Scientist: The target is a ferredoxin thioredoxin reductase alpha chain domain-containing protein from the Terrabacteria group.

Target sequence: MQDGVKENFPVGSHVRVKESVIIYHHPEHRKEAFDIKGMEGEVIAVIKEWQSRPVSANYPVYVKFDKKFRAHLQESEIELV

Starting antibody Fv: VH: QVQLQESGPGLVKPSETLSLTCTVSGFSVSSYHLHWVRQAPGKGLEWLGVIYPYNYASYNTPFTSRLTISVDTSKNQFSLKLSSVTAADTAVYYCARELNRTFTHWGQGTLVTVSS VL: EIVLTQSPDFQSVTPKEKVTITCRASQSVEFPLHWYQQKPDQSPKLLIKHAKILESGIPSRFSGSGSGTDFTLTINSLEAEDAATYYCQQMFTLEHTFGQGTKLEIK

The two are predicted to dock like this:
Amino acid sequence: MQDGVKENFPVGSHVRVKESVIIYHHPEHRKEAFDIKGMEGEVIAVIKEWQSRPVSANYPVYVKFDKKFRAHLQESEIELV
Amino acid sequence: QVQLQESGPGLVKPSETLSLTCTVSGFSVSSYHLHWVRQAPGKGLEWLGVIYPYNYASYNTPFTSRLTISVDTSKNQFSLKLSSVTAADTAVYYCARELNRTFTHWGQGTLVTVSS
Amino acid sequence: EIVLTQSPDFQSVTPKEKVTITCRASQSVEFPLHWYQQKPDQSPKLLIKHAKILESGIPSRFSGSGSGTDFTLTINSLEAEDAATYYCQQMFTLEHTFGQGTKLEIK
């Protein structure tokens, strides 16, 4: 863990997806490419240590959009609101 | 304007360390997943590795013992070091920025020749 | 590691023809399959992202299809400037891989 590294999107941040982000697990759009650009949510976890995991683990900012939909995102894909 | 530019020595001796820098503009190195890709003359593209936010890197398996990717946020640069090079490491080296989970912006590439 | 196998390796084509290039993955990559165009002495250029989505600024004669293991890049009515090498790429796994490339030349 690197002490003193500034977190741009700490847990509790309210964010909007500012870039095209294609996901495949949205409850109303299962198994289809669905763009979540413009959706808003809350950061519920930030992964600071990379451990070998599927693609979703490479996107360290975990955002809850509603009760049924969460996604792992990159910092470059979101903005504070 | 988003730009990436590779720089470093064009000639490296066998067994030495290949060292390249990608200088970026129009964005912060600390906010994006940033990649190195190479292409041997007349051959296809080979992904080398990525640097993530918080200074974590992941490498393509054949390179894990020889490759280091690092970032210098004060200079808005990220770097590649490949140790113990041979003629097989002769290639054009590209840096690339990931956006929309694909490589949307690439540097021009720089040829590195490994020769005595 | 996921191997991407493109077909054909090389094709000599006539302008205005429809051209189809395939990319087959050794195991499912779902939709994170992308297509790049590379002209001699240039860096790769993104054409199609996530199997089917045309990148901004790319002519509409380019299209992509497929999911899972079998993917296709189509050029509907080839133009002379489309002579290039085309690569597929998967980013489904942590170790991203490229296909071996398909070179298109104008007859």

Colleague: All structures and binding effects discussed here are predicted by computation, not measured.

Scientist: Numbering each chain sequentially, with H: for heavy, L: for light and no prefix for the target, what does H:P53T + H:N55G + H:Y56G + H:N100S do?

Colleague: It is predicted to improve binding, and all four changes carry forward. The starting antibody has no reliable placement on the target, but this one settles. In CDR-H3, H:S100 hydrogen-bonds to the backbone of S20. In CDR-H2, H:T53 grazes E75, H:G56 grazes W50 and H:G55 makes no lasting contact. No single change can take the credit.

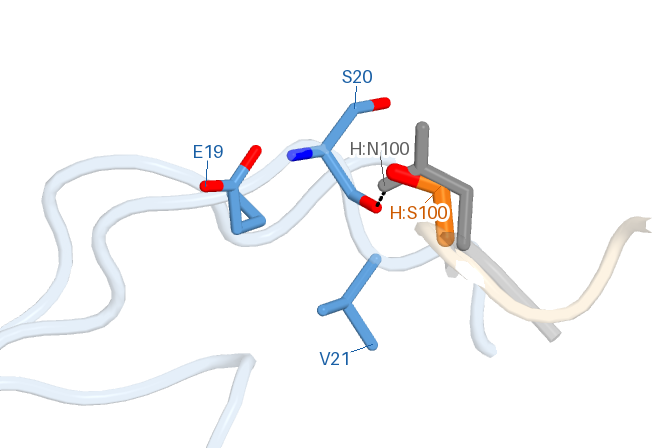
H:N100S beside E19, S20 and V21, with the old side chain gray, the new one orange and target residues blue. Throughout, dashed lines are the polar contacts of just the one model drawn; only those that persist from model to model count as bonds in the text.

Scientist: What about L:F31L in CDR-L1?

Colleague: That is predicted to impair binding severely, so it is dropped. The L:F31 ring rests against Y24 and K31, and with leucine the antibody loses its defined position. This design may depend on the broad aromatic surface.

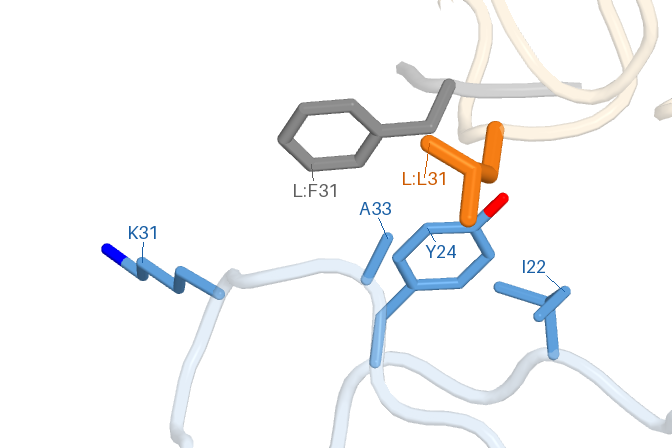
L:F31L laid onto the earlier pose, near I22, Y24, K31 and A33.

Scientist: And H:H33Y in CDR-H1?

Colleague: This change is predicted to improve binding and is kept. Tyrosine preserves histidine's hydrogen bond to the N58 backbone and its contact with Q74, and also leans against N58, perhaps filling the space better. The antibody shifts, giving H:T53 a hydrogen bond to E75 at the cost of some light-chain contacts with Y24 and K31.

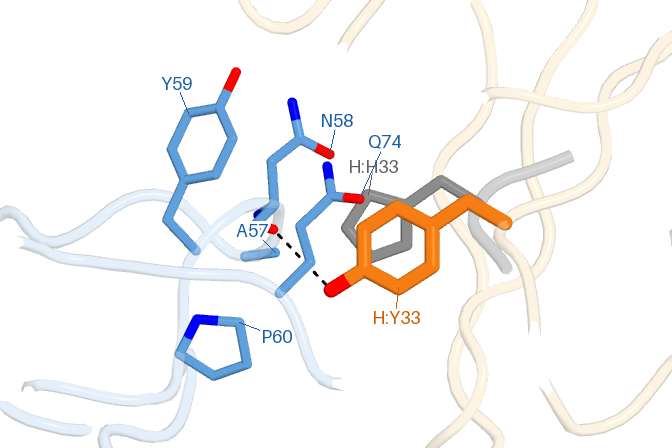
H:H33Y among N58, Y59 and Q74.

Scientist: How does H:Y54R in CDR-H2 fare?

Colleague: It is predicted to impair binding, so tyrosine stays. H:Y54 lies against P60 and hydrogen-bonds to the A57 backbone. Arginine trades those for a salt bridge with E75, while the pose moves and H:T53 loses its bond to that glutamate. The charge pair apparently does not repay the losses.

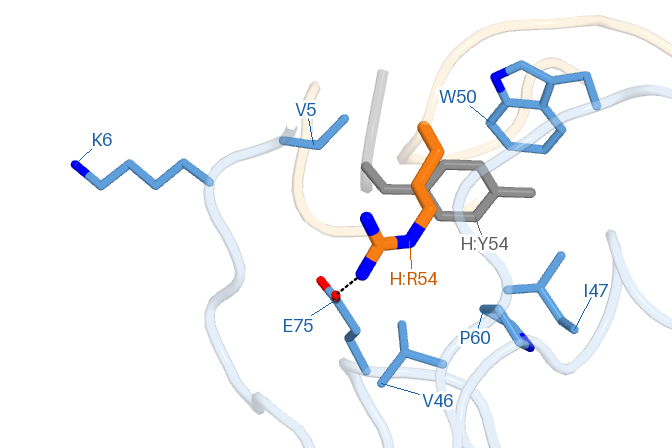
H:Y54R with W50, P60 and E75.

Scientist: What does L:F31L do now that H:Y33 is present?

Colleague: Again it is predicted to impair binding and is left out. Leucine contacts Y24 as phenylalanine does, though the antibody shifts. The contacts alone do not explain the decline.

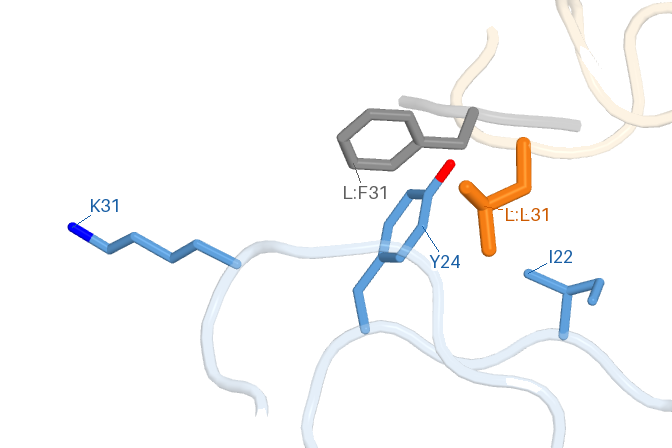
L:F31L beside I22, Y24 and K31.

Scientist: Suppose the step is H:T53S + H:Y54R + H:L99S + L:F31Y.

Colleague: The combination is predicted to impair binding and is discarded. H:S53 lacks threonine's hydrogen bond to E75, and the small H:S99 only brushes E19, where leucine fits closely. H:R54 exchanges A57 and P60 for N8 and E75, while L:Y31 still meets Y24. Several losses coincide, so the blame cannot be assigned.

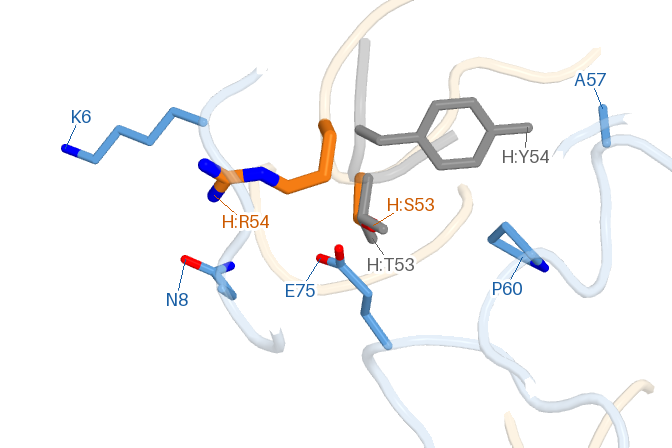
H:Y54R + H:T53S near N8, A57, P60 and E75.

Scientist: What comes of H:Y32H + H:Y33T + H:R101Y + L:I53F?

Colleague: Together they are predicted to impair binding, and none is retained. H:Y101 keeps arginine's contact with Y59 but loses its salt bridge to E77 and its hydrogen bond to the H72 backbone. H:H32 still meets S76, H:T33 hydrogen-bonds to N58 and Q74, and L:F53 extends beyond I22 to A33 and D35. In the shifted pose, CDR-H2 also exchanges several hydrogen bonds. New contacts need not make up for those they displace.

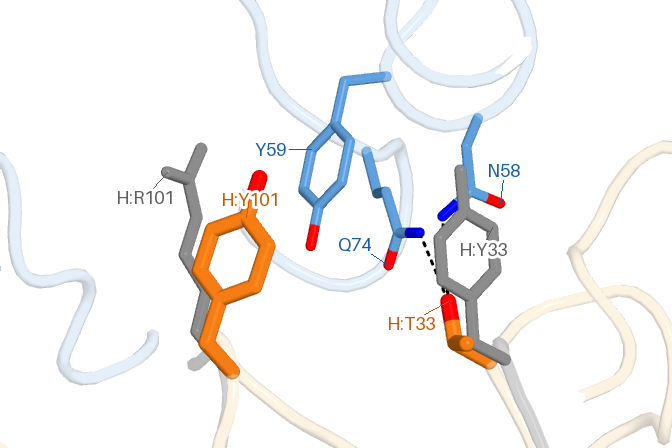
H:Y33T + H:R101Y near N58, Y59 and Q74, with the old binder laid onto the new pose.

Scientist: And H:T53S + H:Y54K + L:F31L + L:T93Q?

Colleague: That set is predicted to impair binding greatly and is dropped. No dependable arrangement emerges. Three of the replaced residues hold E75, A57, P60 and Y24 between them, while L:T93 has no stable partner. Disturbing both chains' footholds at once may be too much.

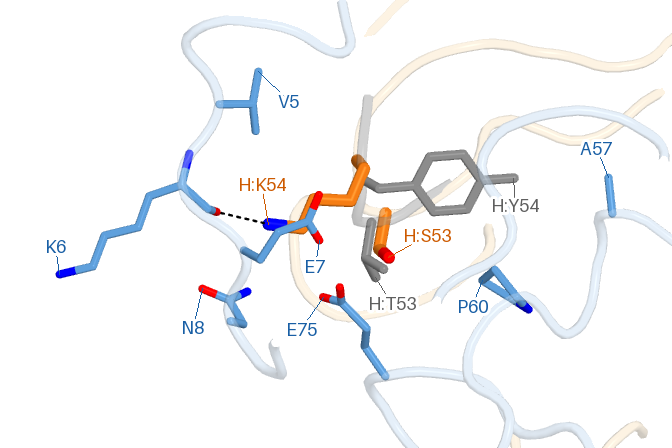
H:Y54K + H:T53S with A57, P60 and E75.

Scientist: What happens with H:R101K in CDR-H3?

Colleague: Although the charge is conserved, it is predicted to impair binding sharply, so arginine remains. Lysine loses the links to H72 and E77 and makes only a hydrogen bond from its backbone to Y59. The antibody moves, loosening its hold on N58 and Q74. Arginine's flat guanidinium group, with several hydrogen-bond donors, probably joins partners that a single amine cannot.

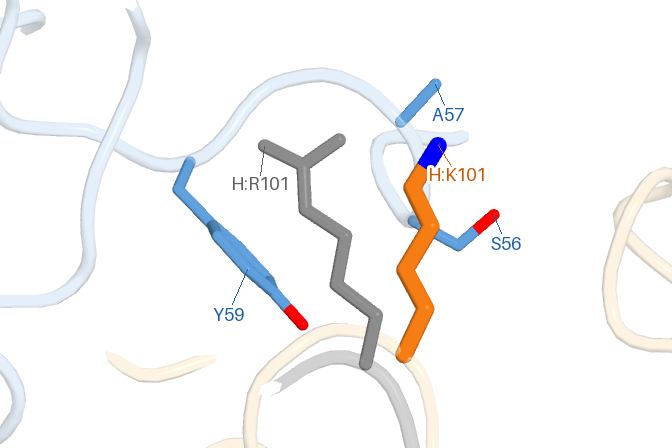
H:R101K near S56, A57 and Y59, with the old binder laid onto the new pose.

Scientist: And H:R101V?

Colleague: Valine too is predicted to impair binding severely and is rejected. The antibody no longer finds a convincing position. A short, nonpolar side chain offers neither the reach nor the chemistry that arginine brings to H72 and E77.

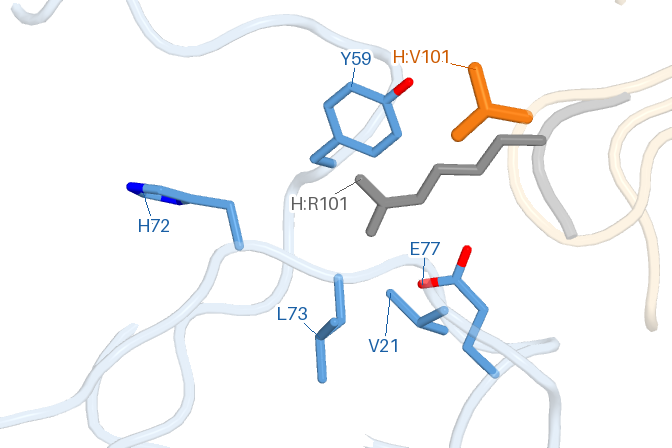
H:R101V laid onto the earlier pose, among Y59, H72 and E77.

Scientist: How about L:L94T in CDR-L3?

Colleague: Predicted binding is essentially unchanged, and leucine stays. It only skims A57 and N58, and threonine skims N58, so little seems at stake in this pose.

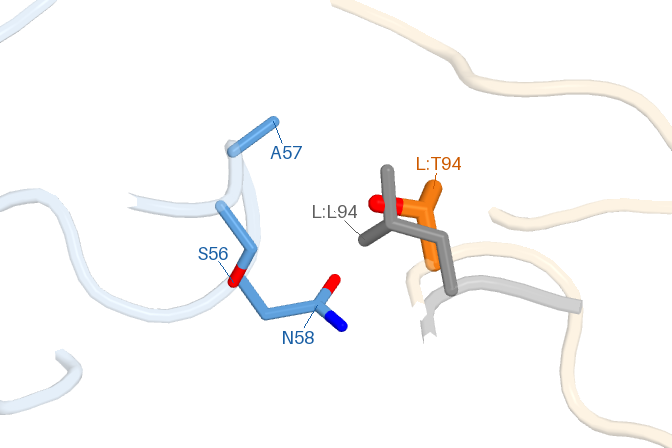
L:L94T beside S56, A57 and N58.

Scientist: What does H:Y32R do in CDR-H1?

Colleague: It is predicted to improve binding and joins the best design so far. Tyrosine rests on S76, whereas arginine forms a salt bridge with E19, a plausible source of the gain. Elsewhere, L:F31 regains K31 and L:H50 regains a hydrogen bond to Y24, while H:T53 loses its bond to E75 and H:L99 loses its close fit with E19.

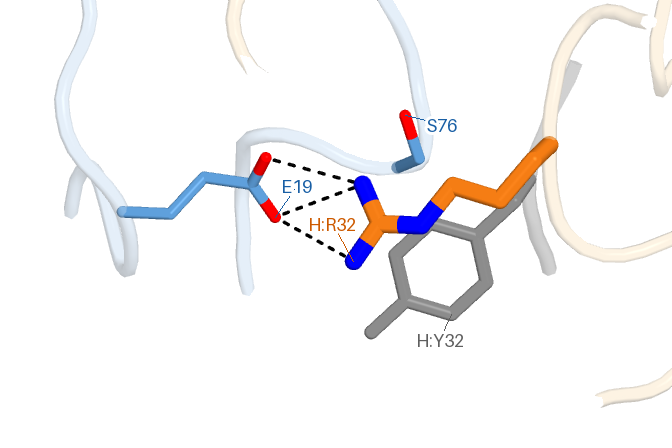
H:Y32R with E19 and S76.

Scientist: From there, what about H:Y54R + L:P32A?

Colleague: The pair is predicted to leave binding about the same and is not adopted. Arginine gives up tyrosine's contacts with V5, K48, A57 and P60 for hydrogen bonds to N8 and the E7 backbone, plus a salt bridge with E75. L:A32 touches Y24 as proline does, and in the shifted pose the L:F31 backbone bonds to Y24. Gains on one chain may offset losses on the other.

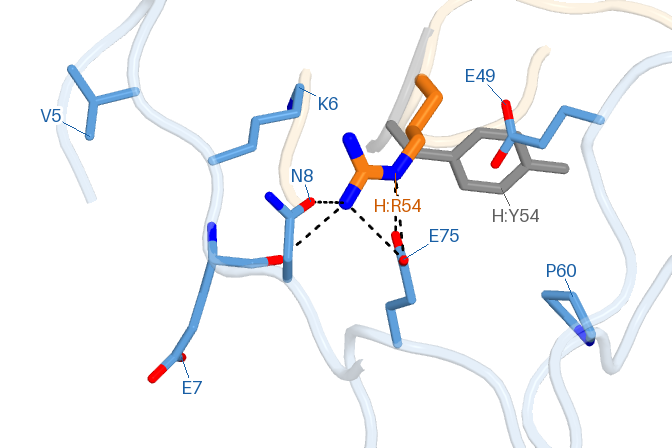
H:Y54R near E7, N8, E49, P60 and E75.

Scientist: How does H:G55Y + L:F31Q turn out?

Colleague: This step is predicted to impair binding heavily, so neither change is kept. Where glycine has no lasting partner, H:Y55 reaches W50, P60 and E75. But the polar L:Q31 only grazes I22, I23 and Y24, replacing phenylalanine's close fit with Y24 and K31. The pose also moves, costing H:Y33 and H:Y52 interactions with N58. Either change could be responsible.

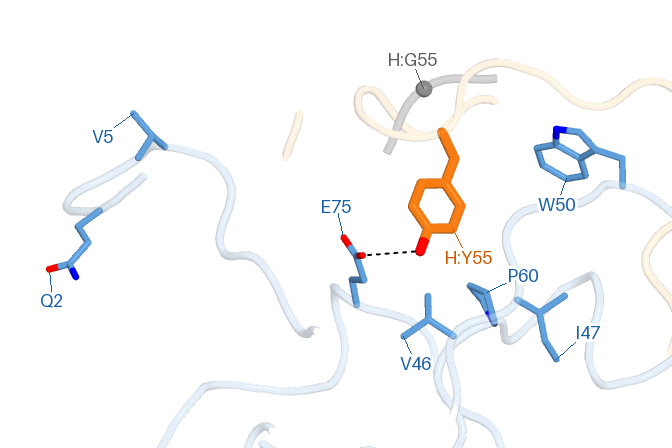
H:G55Y among W50, P60 and E75.

Scientist: And H:R32Y + H:T53S + H:Y54R + L:P32A?

Colleague: These are predicted to impair binding and are set aside. H:Y32 returns to S76, giving up the E19 salt bridge. H:R54 leaves A57 and P60 for K6, N8 and E75, this time without a salt bridge, and H:S53 stays as marginal as threonine. L:A32 and L:H50 both lose Y24, so alanine does not itself guarantee a hold there.

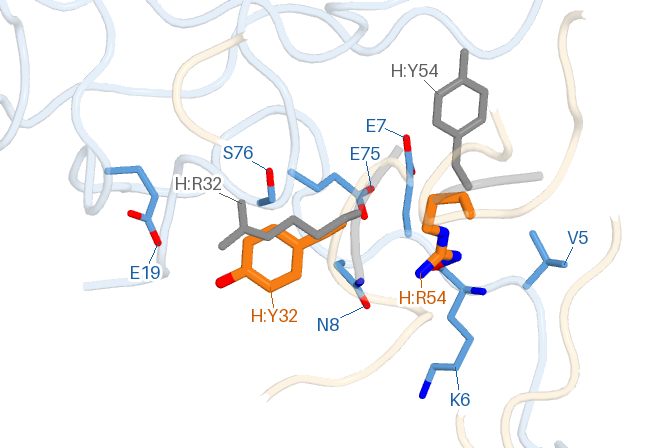
H:Y54R + H:R32Y with N8, E19, E75 and S76.

Scientist: What is the result of L:F31L + L:P32A?

Colleague: The pair is predicted to improve binding, and both changes are kept. Both positions still rest against Y24, and now each also hydrogen-bonds to it through the binder's backbone. L:L31 meets E32 and A33 in place of K31. Removing proline frees a backbone NH and relaxes the loop, which may let leucine fit. Leucine alone fares worse in earlier designs, and alanine is never tested alone, so their cooperation is an inference.

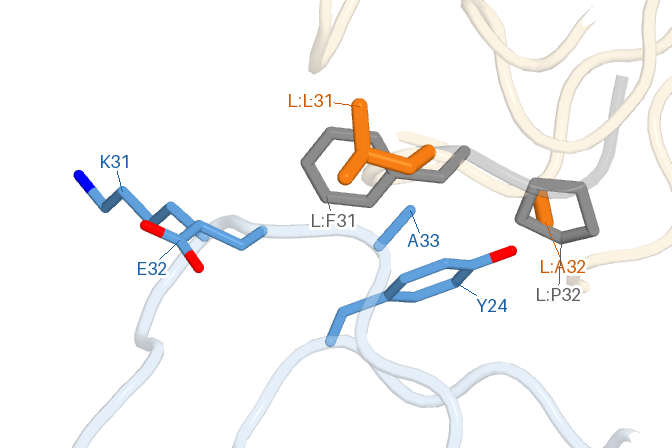
L:F31L + L:P32A beside Y24, K31, E32 and A33.

Scientist: What about H:Y33F + L:L31G?

Colleague: It is predicted to impair binding strongly and is not carried forward. H:F33 still sits against N58 and Q74 but lacks the hydroxyl for bonding to the N58 backbone. L:G31 has no side chain to cover E32 and A33 and hardly reaches Y24, and L:A32 lets go of Y24 too. The two effects cannot be separated.

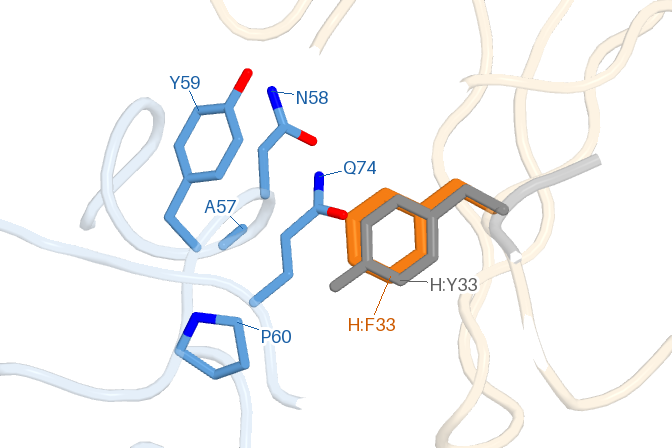
H:Y33F among N58, Y59 and Q74.

Scientist: Which design is best overall?

Colleague: The one carrying H:Y32R + H:H33Y + H:P53T + H:N55G + H:Y56G + H:N100S + L:F31L + L:P32A. It is predicted to improve binding greatly over the start, with moderate confidence in the modelled interface.

Final design: VH: QVQLQESGPGLVKPSETLSLTCTVSGFSVSSRYLHWVRQAPGKGLEWLGVIYTYGGASYNTPFTSRLTISVDTSKNQFSLKLSSVTAADTAVYYCARELSRTFTHWGQGTLVTVSS VL: EIVLTQSPDFQSVTPKEKVTITCRASQSVELALHWYQQKPDQSPKLLIKHAKILESGIPSRFSGSGSGTDFTLTINSLEAEDAATYYCQQMFTLEHTFGQGTKLEIK

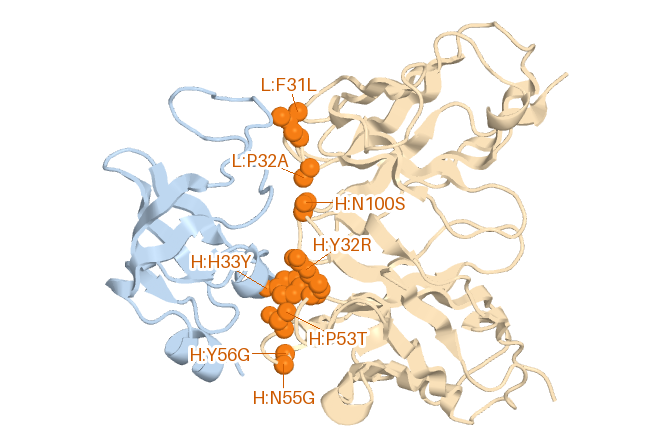
The whole final complex, with the target pale blue, the binder pale orange and side chains that differ from the start as orange spheres.

Scientist: So what does this target want from a binder?

Colleague: The predictions favor two arginines facing acidic residues: H:R101, which joins Y59, H72 and E77, and H:R32, which pairs with E19. They favor tyrosines along the stretch from A57 to P60, where H:Y33, H:Y52 and H:Y54 combine close packing with hydrogen bonds. Polar H:E98 and H:S100 add bonds to Q74 and S20, though neither is tested alone.

On the light chain, they favor nonpolar L:L31 together with small L:A32, both offering their backbones to Y24. L:H50 and L:I53 complete the patch around I22 and Y24, and L:L94 covers W50, P54 and V55.

They argue against replacing H:R101, even with lysine, against trading H:Y54 for a positive charge, and against L:L31 while proline follows it. Glycine or glutamine in place of L:L31, and threonine or phenylalanine in place of H:Y33, also look unfavorable, though that evidence comes only from combined changes.